# Side-chain replacements in a minibinder against ketosteroid isomerase

Target, a ketosteroid isomerase from Actinomycetes: MSTIPAAIERFVSATNDGDTEAFVAAFTPDAYLNDWGREFHGRDGVRSWSSTDNIGVQSHFDVVSVEQPDSPGTYVVVLRVSGNGYNGTGPLTFVLQDGLIARLIISE

Starting design, an 88-residue minibinder: GLPKILRDTFDIEFTAKDKDGKIVPVKFILTVETDNPNVTEKQLYGLGKRLVAKIIYATKKYLKEGMSLEEIQKRLSNYFNVSLTLVD

Predicted starting complex, target first:
Amino acid sequence: MSTIPAAIERFVSATNDGDTEAFVAAFTPDAYLNDWGREFHGRDGVRSWSSTDNIGVQSHFDVVSVEQPDSPGTYVVVLRVSGNGYNGTGPLTFVLQDGLIARLIISE
Amino acid sequence: GLPKILRDTFDIEFTAKDKDGKIVPVKFILTVETDNPNVTEKQLYGLGKRLVAKIIYATKKYLKEGMSLEEIQKRLSNYFNVSLTLVD
Repeated sequence: MSTIPAAIERFVSATNDGDTEAFVAAFTPDAYLNDWGREFHGRDGVRSWSSTDNIGVQSHFDVVSVEQPDSPGTYVVVLRVSGNGYNGTGPLTFVLQDGLIARLIISE
Repeated sequence: GLPKILRDTFDIEFTAKDKDGKIVPVKFILTVETDNPNVTEKQLYGLGKRLVAKIIYATKKYLKEGMSLEEIQKRLSNYFNVSLTLVD
């Protein structure tokens, strides 16, 4: 059974707690987030995405599965998302660097 | 019935190239709706606007990969849990 890295656990728990500063702190300073082609750069970009697409719409995450493909530092986490924005289940691809989220790709 | 479903509708129209470089006109009607009493009209509108952008991006990607518009419509409707209608 795979252990979820601390940064990804923080991503999930900060979202569920509505804790924007903890959420942003889970990412590297120069992080990249891509949400179905919508691009966000750095911690400022991550904060902006969270305000419109995540914490700002009261998202709640339930972890369905965690998979680590053969790429070092890469995790595919399937989340069930509920709340006042998107409601559904899908994979998120995390690339970690130095224990923080450097890249987050949201699509299929 | 008493409780009302909030609903918003978006016309999506653009052109894209398929895997062979052929120009494909695309027209969808997106309907977003919710019976969640905590969702405001403004939040639903914002969700719809962001979904329009995602649907355009995904459709262009899947057309390049060789997926038909009918397959794309069904796939995106299911993933985003919305009503997406392909218009002739």

The site on the target is built largely from loops, including Trp36 and Gly37, the stretch from Gly83 to Asn87, and the terminal Glu108. Target strands add residues such as Asp35 and Arg38, and a helix adds Thr52 and Asp53. The binder meets this surface with two helices and a loop. All structures and changes in binding described here come from computation, not from experiment.

## 1. Arg50Ser/Tyr57Arg

The Arg50Ser/Tyr57Arg variant is predicted to bind worse than the starting design. On binder helix 1, Arg50 forms a salt bridge with target Asp53 and a hydrogen bond to the backbone of target Thr52. Serine gives these up for a hydrogen bond to target Arg38.

On the same helix, Tyr57 lies against target Trp36 and Gly37, whereas arginine leaves Trp36 and hydrogen-bonds to the Gly37 backbone. Contacts with target Asn84 and Tyr86 also shift. The lost salt bridge is a plausible cause, but either replacement could contribute.

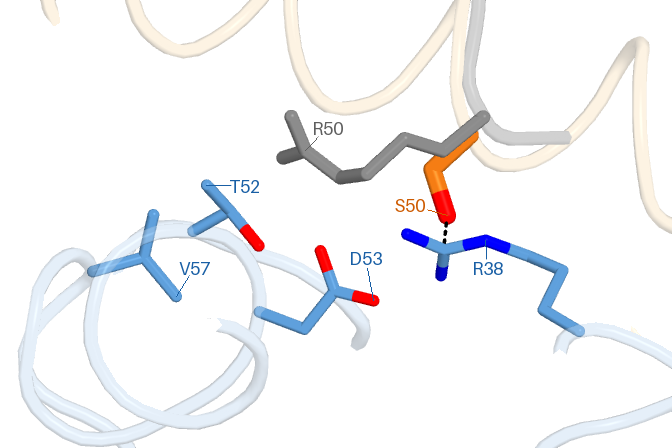
Arg50Ser, with the old side chain in gray, the new one in orange, and target Arg38, Thr52, Asp53 and Val57 in blue. Only one of the repeated predictions is pictured each time, with dashes for its possible hydrogen bonds; the discussion ignores those that don't recur across predictions.

## 2. Arg50Glu/Leu76Tyr

With Arg50Glu/Leu76Tyr, the design is predicted to bind far worse. It cannot be placed reliably on the target, so any explanation rests on the old contacts. Glutamate would bring a negative charge toward target Asp53, and tyrosine on binder helix 2 may be too bulky where Leu76 meets target Trp36.

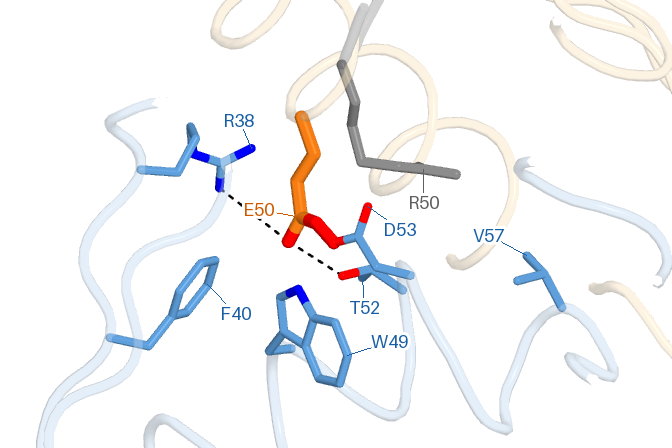
Arg50Glu among target residues including Arg38, Thr52 and Asp53.

## 3. Lys27Arg

Lys27Arg leaves predicted binding essentially unchanged. The position lies on binder strand 2, where neither side chain makes lasting contact with the target. The starting design remains the best design so far.

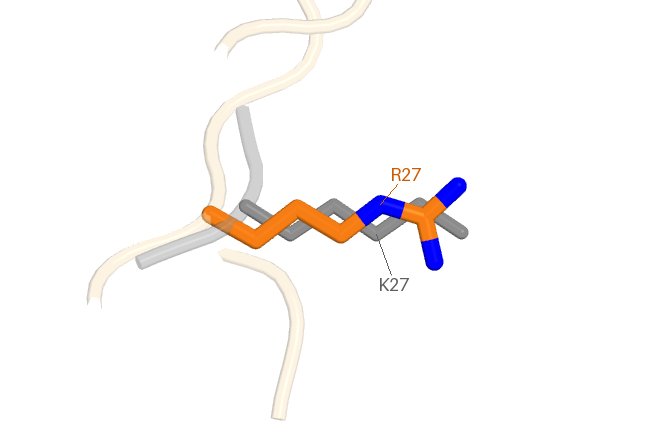
Lys27Arg, with no target residue near enough to draw.

## 4. Leu47Phe

The Leu47Phe variant is predicted to bind better and becomes the best design so far. On binder helix 1, leucine touches only target Gly85, while phenylalanine also reaches target Tyr86. Glycine leaves a loop's backbone exposed, and a broad, flat ring probably covers that surface well while extending to the aromatic neighbor.

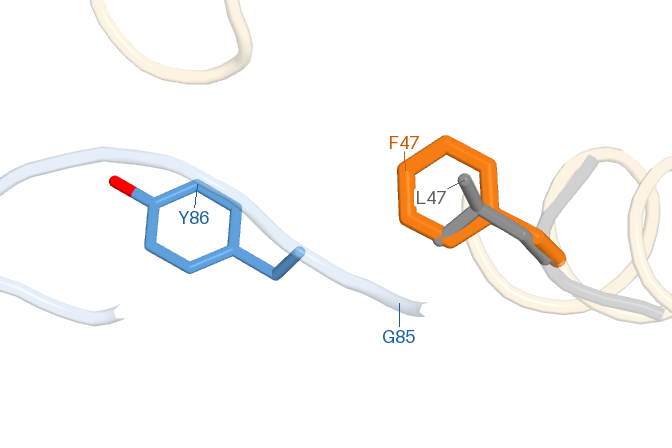
Leu47Phe beside target Gly85 and Tyr86.

## 5. Ala58Gly/Asp88Asn

Adding Ala58Gly/Asp88Asn gives a design that is predicted to bind better, and both replacements are carried forward with Phe47. Ala58 on binder helix 1 rests against target Trp36, which glycine only grazes. New hydrogen bonds appear from binder Lys61 to the backbone of target Glu108 and from binder Tyr79 to target Trp36.

Removing the methyl group may let the helices settle differently around the tryptophan. Binder residue 88 has no persistent target contact in either form, although removing a negative charge could help against an acidic target. The two effects cannot be separated here.

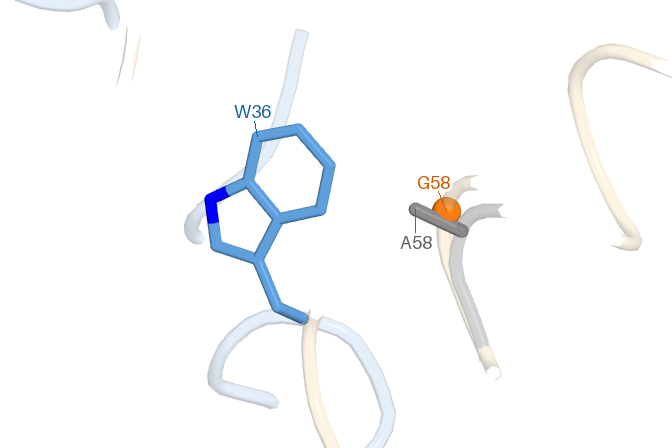
Ala58Gly next to target Trp36.

## 6. Arg50Gln

Compared with the best design so far, the Arg50Gln variant is predicted to bind worse. Glutamine still lies against target Arg38, but the salt bridge to target Asp53 becomes a hydrogen bond, and the bond to the target Thr52 backbone disappears. Arginine's reach and charge seem to be worth more than any repulsion from Arg38.

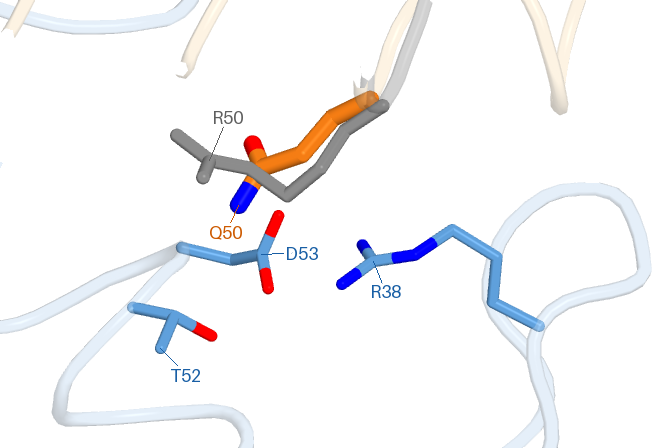
Arg50Gln with target Arg38, Thr52 and Asp53.

## 7. Gln73Thr

A design carrying Gln73Thr is predicted to bind about as well, and the replacement is not kept. Although binder helix 2 forms part of the interface, neither residue at this position engages the target consistently.

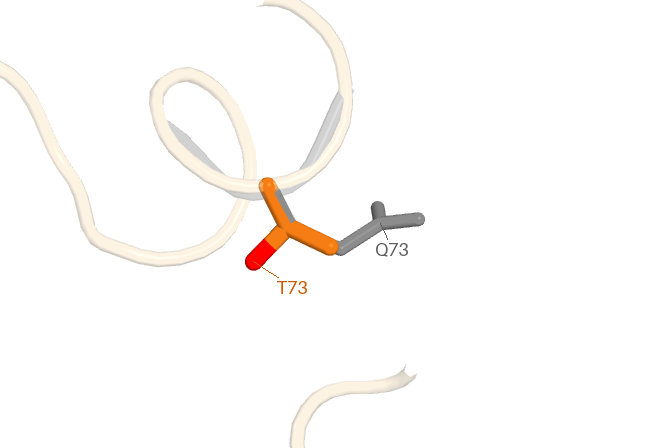
Gln73Thr, with no target residue within drawing distance.

## 8. Val39Arg/Leu76Phe

Predicted binding is far worse with Val39Arg/Leu76Phe. In the binder loop, arginine keeps valine's contact with target Asn84 and adds a hydrogen bond to its backbone. Binder Phe76 meets target Trp36 as leucine does, while binder Lys61 loses its bond to the target Glu108 backbone.

These modest changes do not explain so large a drop. Crowding by either larger side chain is possible.

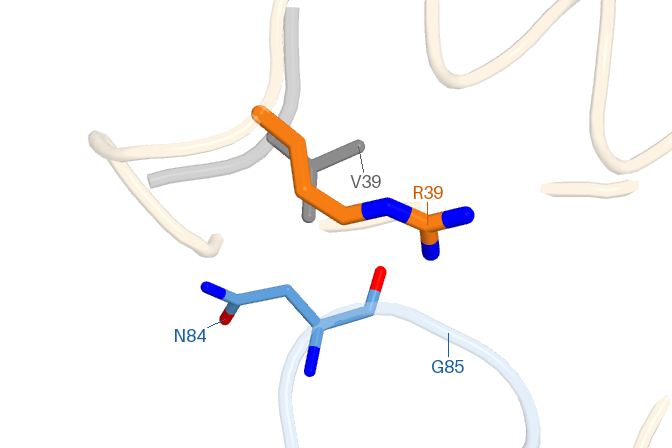
Val39Arg beside target Asn84 and Gly85.

## 9. Leu76Val/Tyr79Trp

The Leu76Val/Tyr79Trp variant, altered twice on binder helix 2, is predicted to bind far worse. The shorter valine no longer holds contact with target Trp36. Tryptophan at binder position 79 keeps the backbone hydrogen bond to target Tyr86 and spreads onto target Gly90, Pro91 and Ser107, but loses tyrosine's packing with Tyr86 and its hydrogen bond to Trp36.

Elsewhere, binder Asn81 gains a bond to the target Asn87 backbone, and binder Lys61 loses its bond to target Glu108. The added contacts apparently cannot make up for a poorer fit around the target's aromatic residues, though neither replacement can be blamed alone.

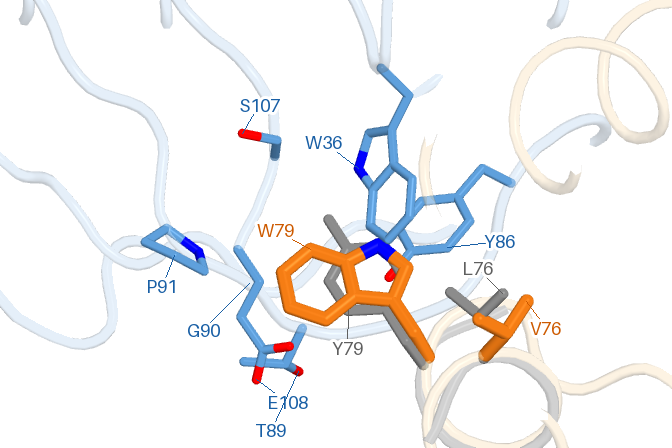
Leu76Val/Tyr79Trp with target residues including Trp36, Tyr86, Gly90, Pro91 and Glu108.

## 10. Gly58Ser/Phe80Asn

With Gly58Ser/Phe80Asn, the design is predicted to bind far worse, and no dependable model of the complex emerges. In the best design so far, Phe80 on binder helix 2 lies against both target Trp36 and Tyr86, a role that a small, polar asparagine is unlikely to fill. Serine also puts a side chain back at binder position 58, close to Trp36, which may add to the loss.

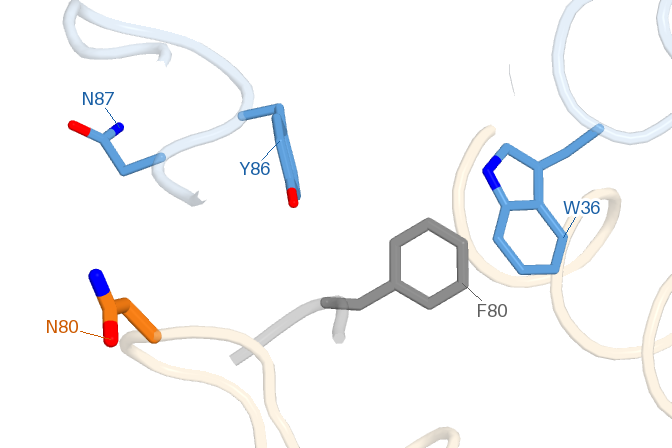
Phe80Asn with target Trp36, Tyr86 and Asn87, shown with the variant laid onto the earlier design's pose.

## 11. Asn38Lys/Phe47Leu

The Asn38Lys/Phe47Leu variant is predicted to bind worse. Binder loop residue 38 only brushes target Asn84, whether it is asparagine or lysine. Leucine at binder position 47 keeps target Gly85 but loses target Tyr86. Since this reverses variant 4, the missing ring is the likelier cause.

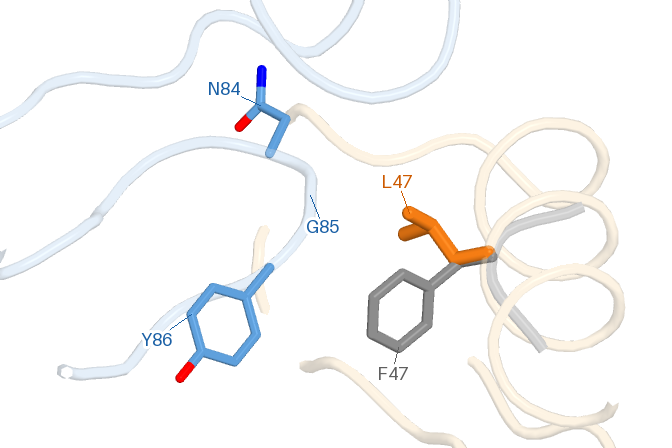
Phe47Leu with target Asn84, Gly85 and Tyr86.

## 12. Phe80Leu

Phe80Leu alone makes predicted binding far worse and leaves the binder's placement uncertain. Leucine is hydrophobic too, so that property seems insufficient at this position. Spanning target Trp36 and Tyr86 probably takes the size and flat face of a ring, which also fits the result with asparagine in variant 10.

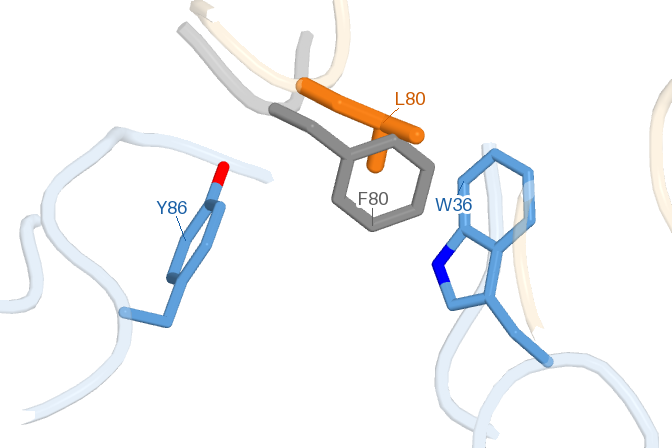
Phe80Leu beside target Trp36 and Tyr86.

## 13. Lys54Ala/Tyr62Trp

Combining Lys54Ala/Tyr62Trp on binder helix 1 gives a variant predicted to bind worse. Lys54 forms a salt bridge with target Asp35 and lies along target Trp36 and Arg38, while alanine retains only the Trp36 contact. Binder Tyr62 touches Trp36 and hydrogen-bonds to target Glu108, whereas tryptophan touches both without that bond.

Binder Tyr79 also loses its hydrogen bond to Trp36. The lost polar interactions probably account for the result, but each replacement's share is unknown.

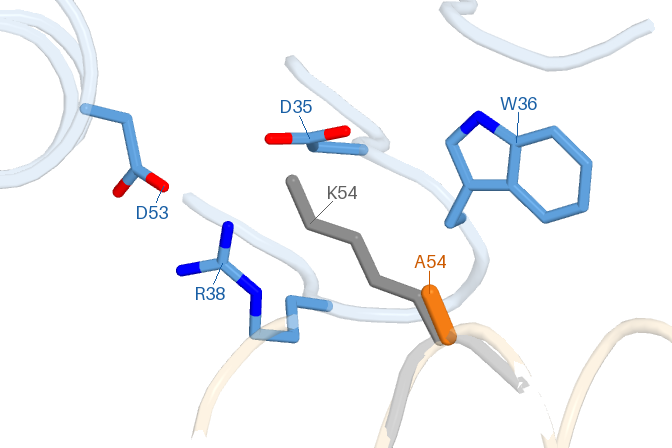
Lys54Ala with target Asp35, Trp36, Arg38 and Asp53.

## 14. Asn36Asp

After the replacement Asn36Asp, the design is predicted to bind worse. In the binder loop, Asn36 hydrogen-bonds to target Asn84, which aspartate hardly contacts. Binder Phe47 also loses touch with target Tyr86. Aspartate has nearly the same shape as asparagine but is charged and cannot donate a side-chain hydrogen bond, so the neutral amide appears to matter.

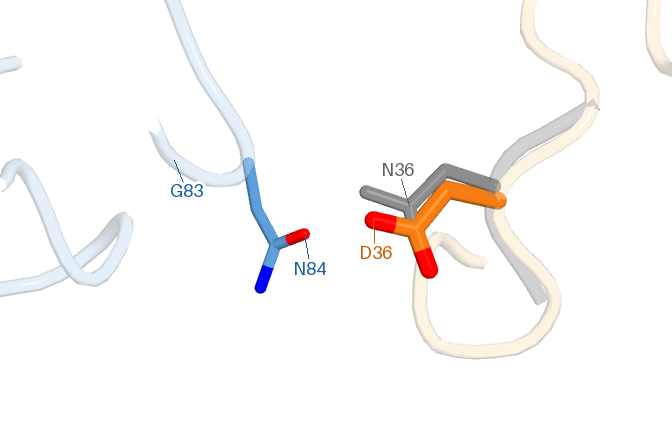
Asn36Asp near target Gly83 and Asn84.

## 15. Ile56Lys

Ile56Lys makes no appreciable difference to predicted binding and is not carried forward. The position is on binder helix 1, next to the interface residue Tyr57, yet neither isoleucine nor lysine stays in contact with the target. That probably explains why such a sharp change in chemistry is tolerated.

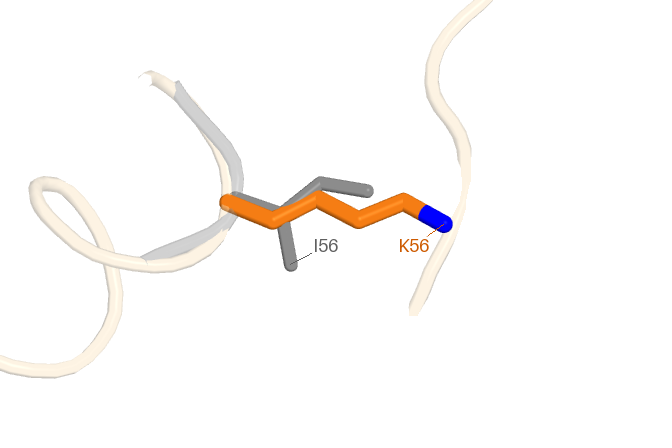
Ile56Lys, with no target residue close enough to appear.

## 16. Lys61Arg

The Lys61Arg variant is predicted to bind about as well as the best design so far, so lysine stays. From binder helix 1, arginine keeps the hydrogen bond to the target Glu108 backbone and adds one to target Ser107. An extra hydrogen bond need not bring a gain, perhaps because its partners must give up bonds to water.

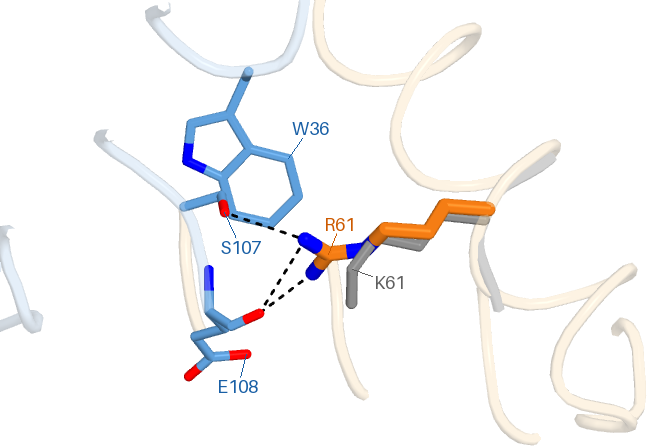
Lys61Arg with target Trp36, Ser107 and Glu108.

## The resulting design

The best design overall is variant 5, which differs from the start by Leu47Phe/Ala58Gly/Asp88Asn. It is predicted to bind far better than the starting design, and its interface is modelled with confidence.

Final sequence: GLPKILRDTFDIEFTAKDKDGKIVPVKFILTVETDNPNVTEKQLYGFGKRLVAKIIYGTKKYLKEGMSLEEIQKRLSNYFNVSLTLVN

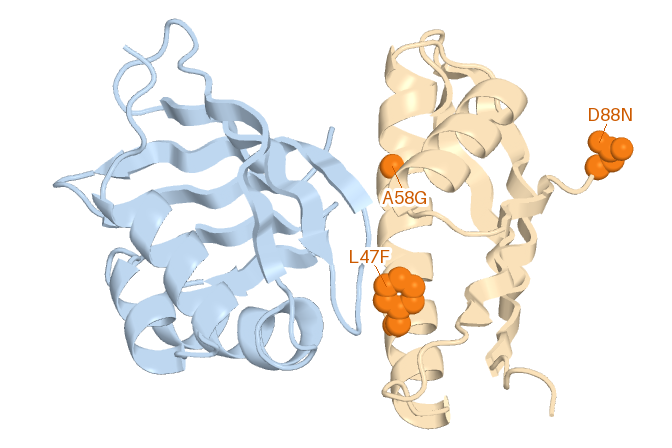
The whole final complex, with the target in pale blue, the binder in pale orange and the side chains that differ from the start as orange spheres.

## What this target wants from a binder

The predictions favor a close hydrophobic fit around target Trp36 and Tyr86. The clearest evidence is for phenylalanine at binder position 80, spanning both rings, and at position 47, covering target Gly85 and Tyr86. Binder Tyr57, Tyr62, Leu76 and Tyr79 complete the packing around Trp36, and Gly58 may leave it room, although these positions are changed only in pairs of replacements.

Around that core, the predictions favor matched polar groups: a long, positive Arg50 for target Asp53 and a neutral amide, Asn36, for target Asn84. The modelled interface also pairs binder Lys54 with target Asp35 and binder Arg75 with target Glu108. Either lysine or arginine serves at binder position 61.

The changes to avoid, by these predictions, are removing the ring at binder position 47 or 80, removing or reversing the charge at 50, and placing aspartate at 36. Every variant that replaces binder Leu76 is predicted to bind far worse, though always alongside another replacement. Binder positions 27, 56 and 73 tolerate the replacements tried but offer no predicted gain.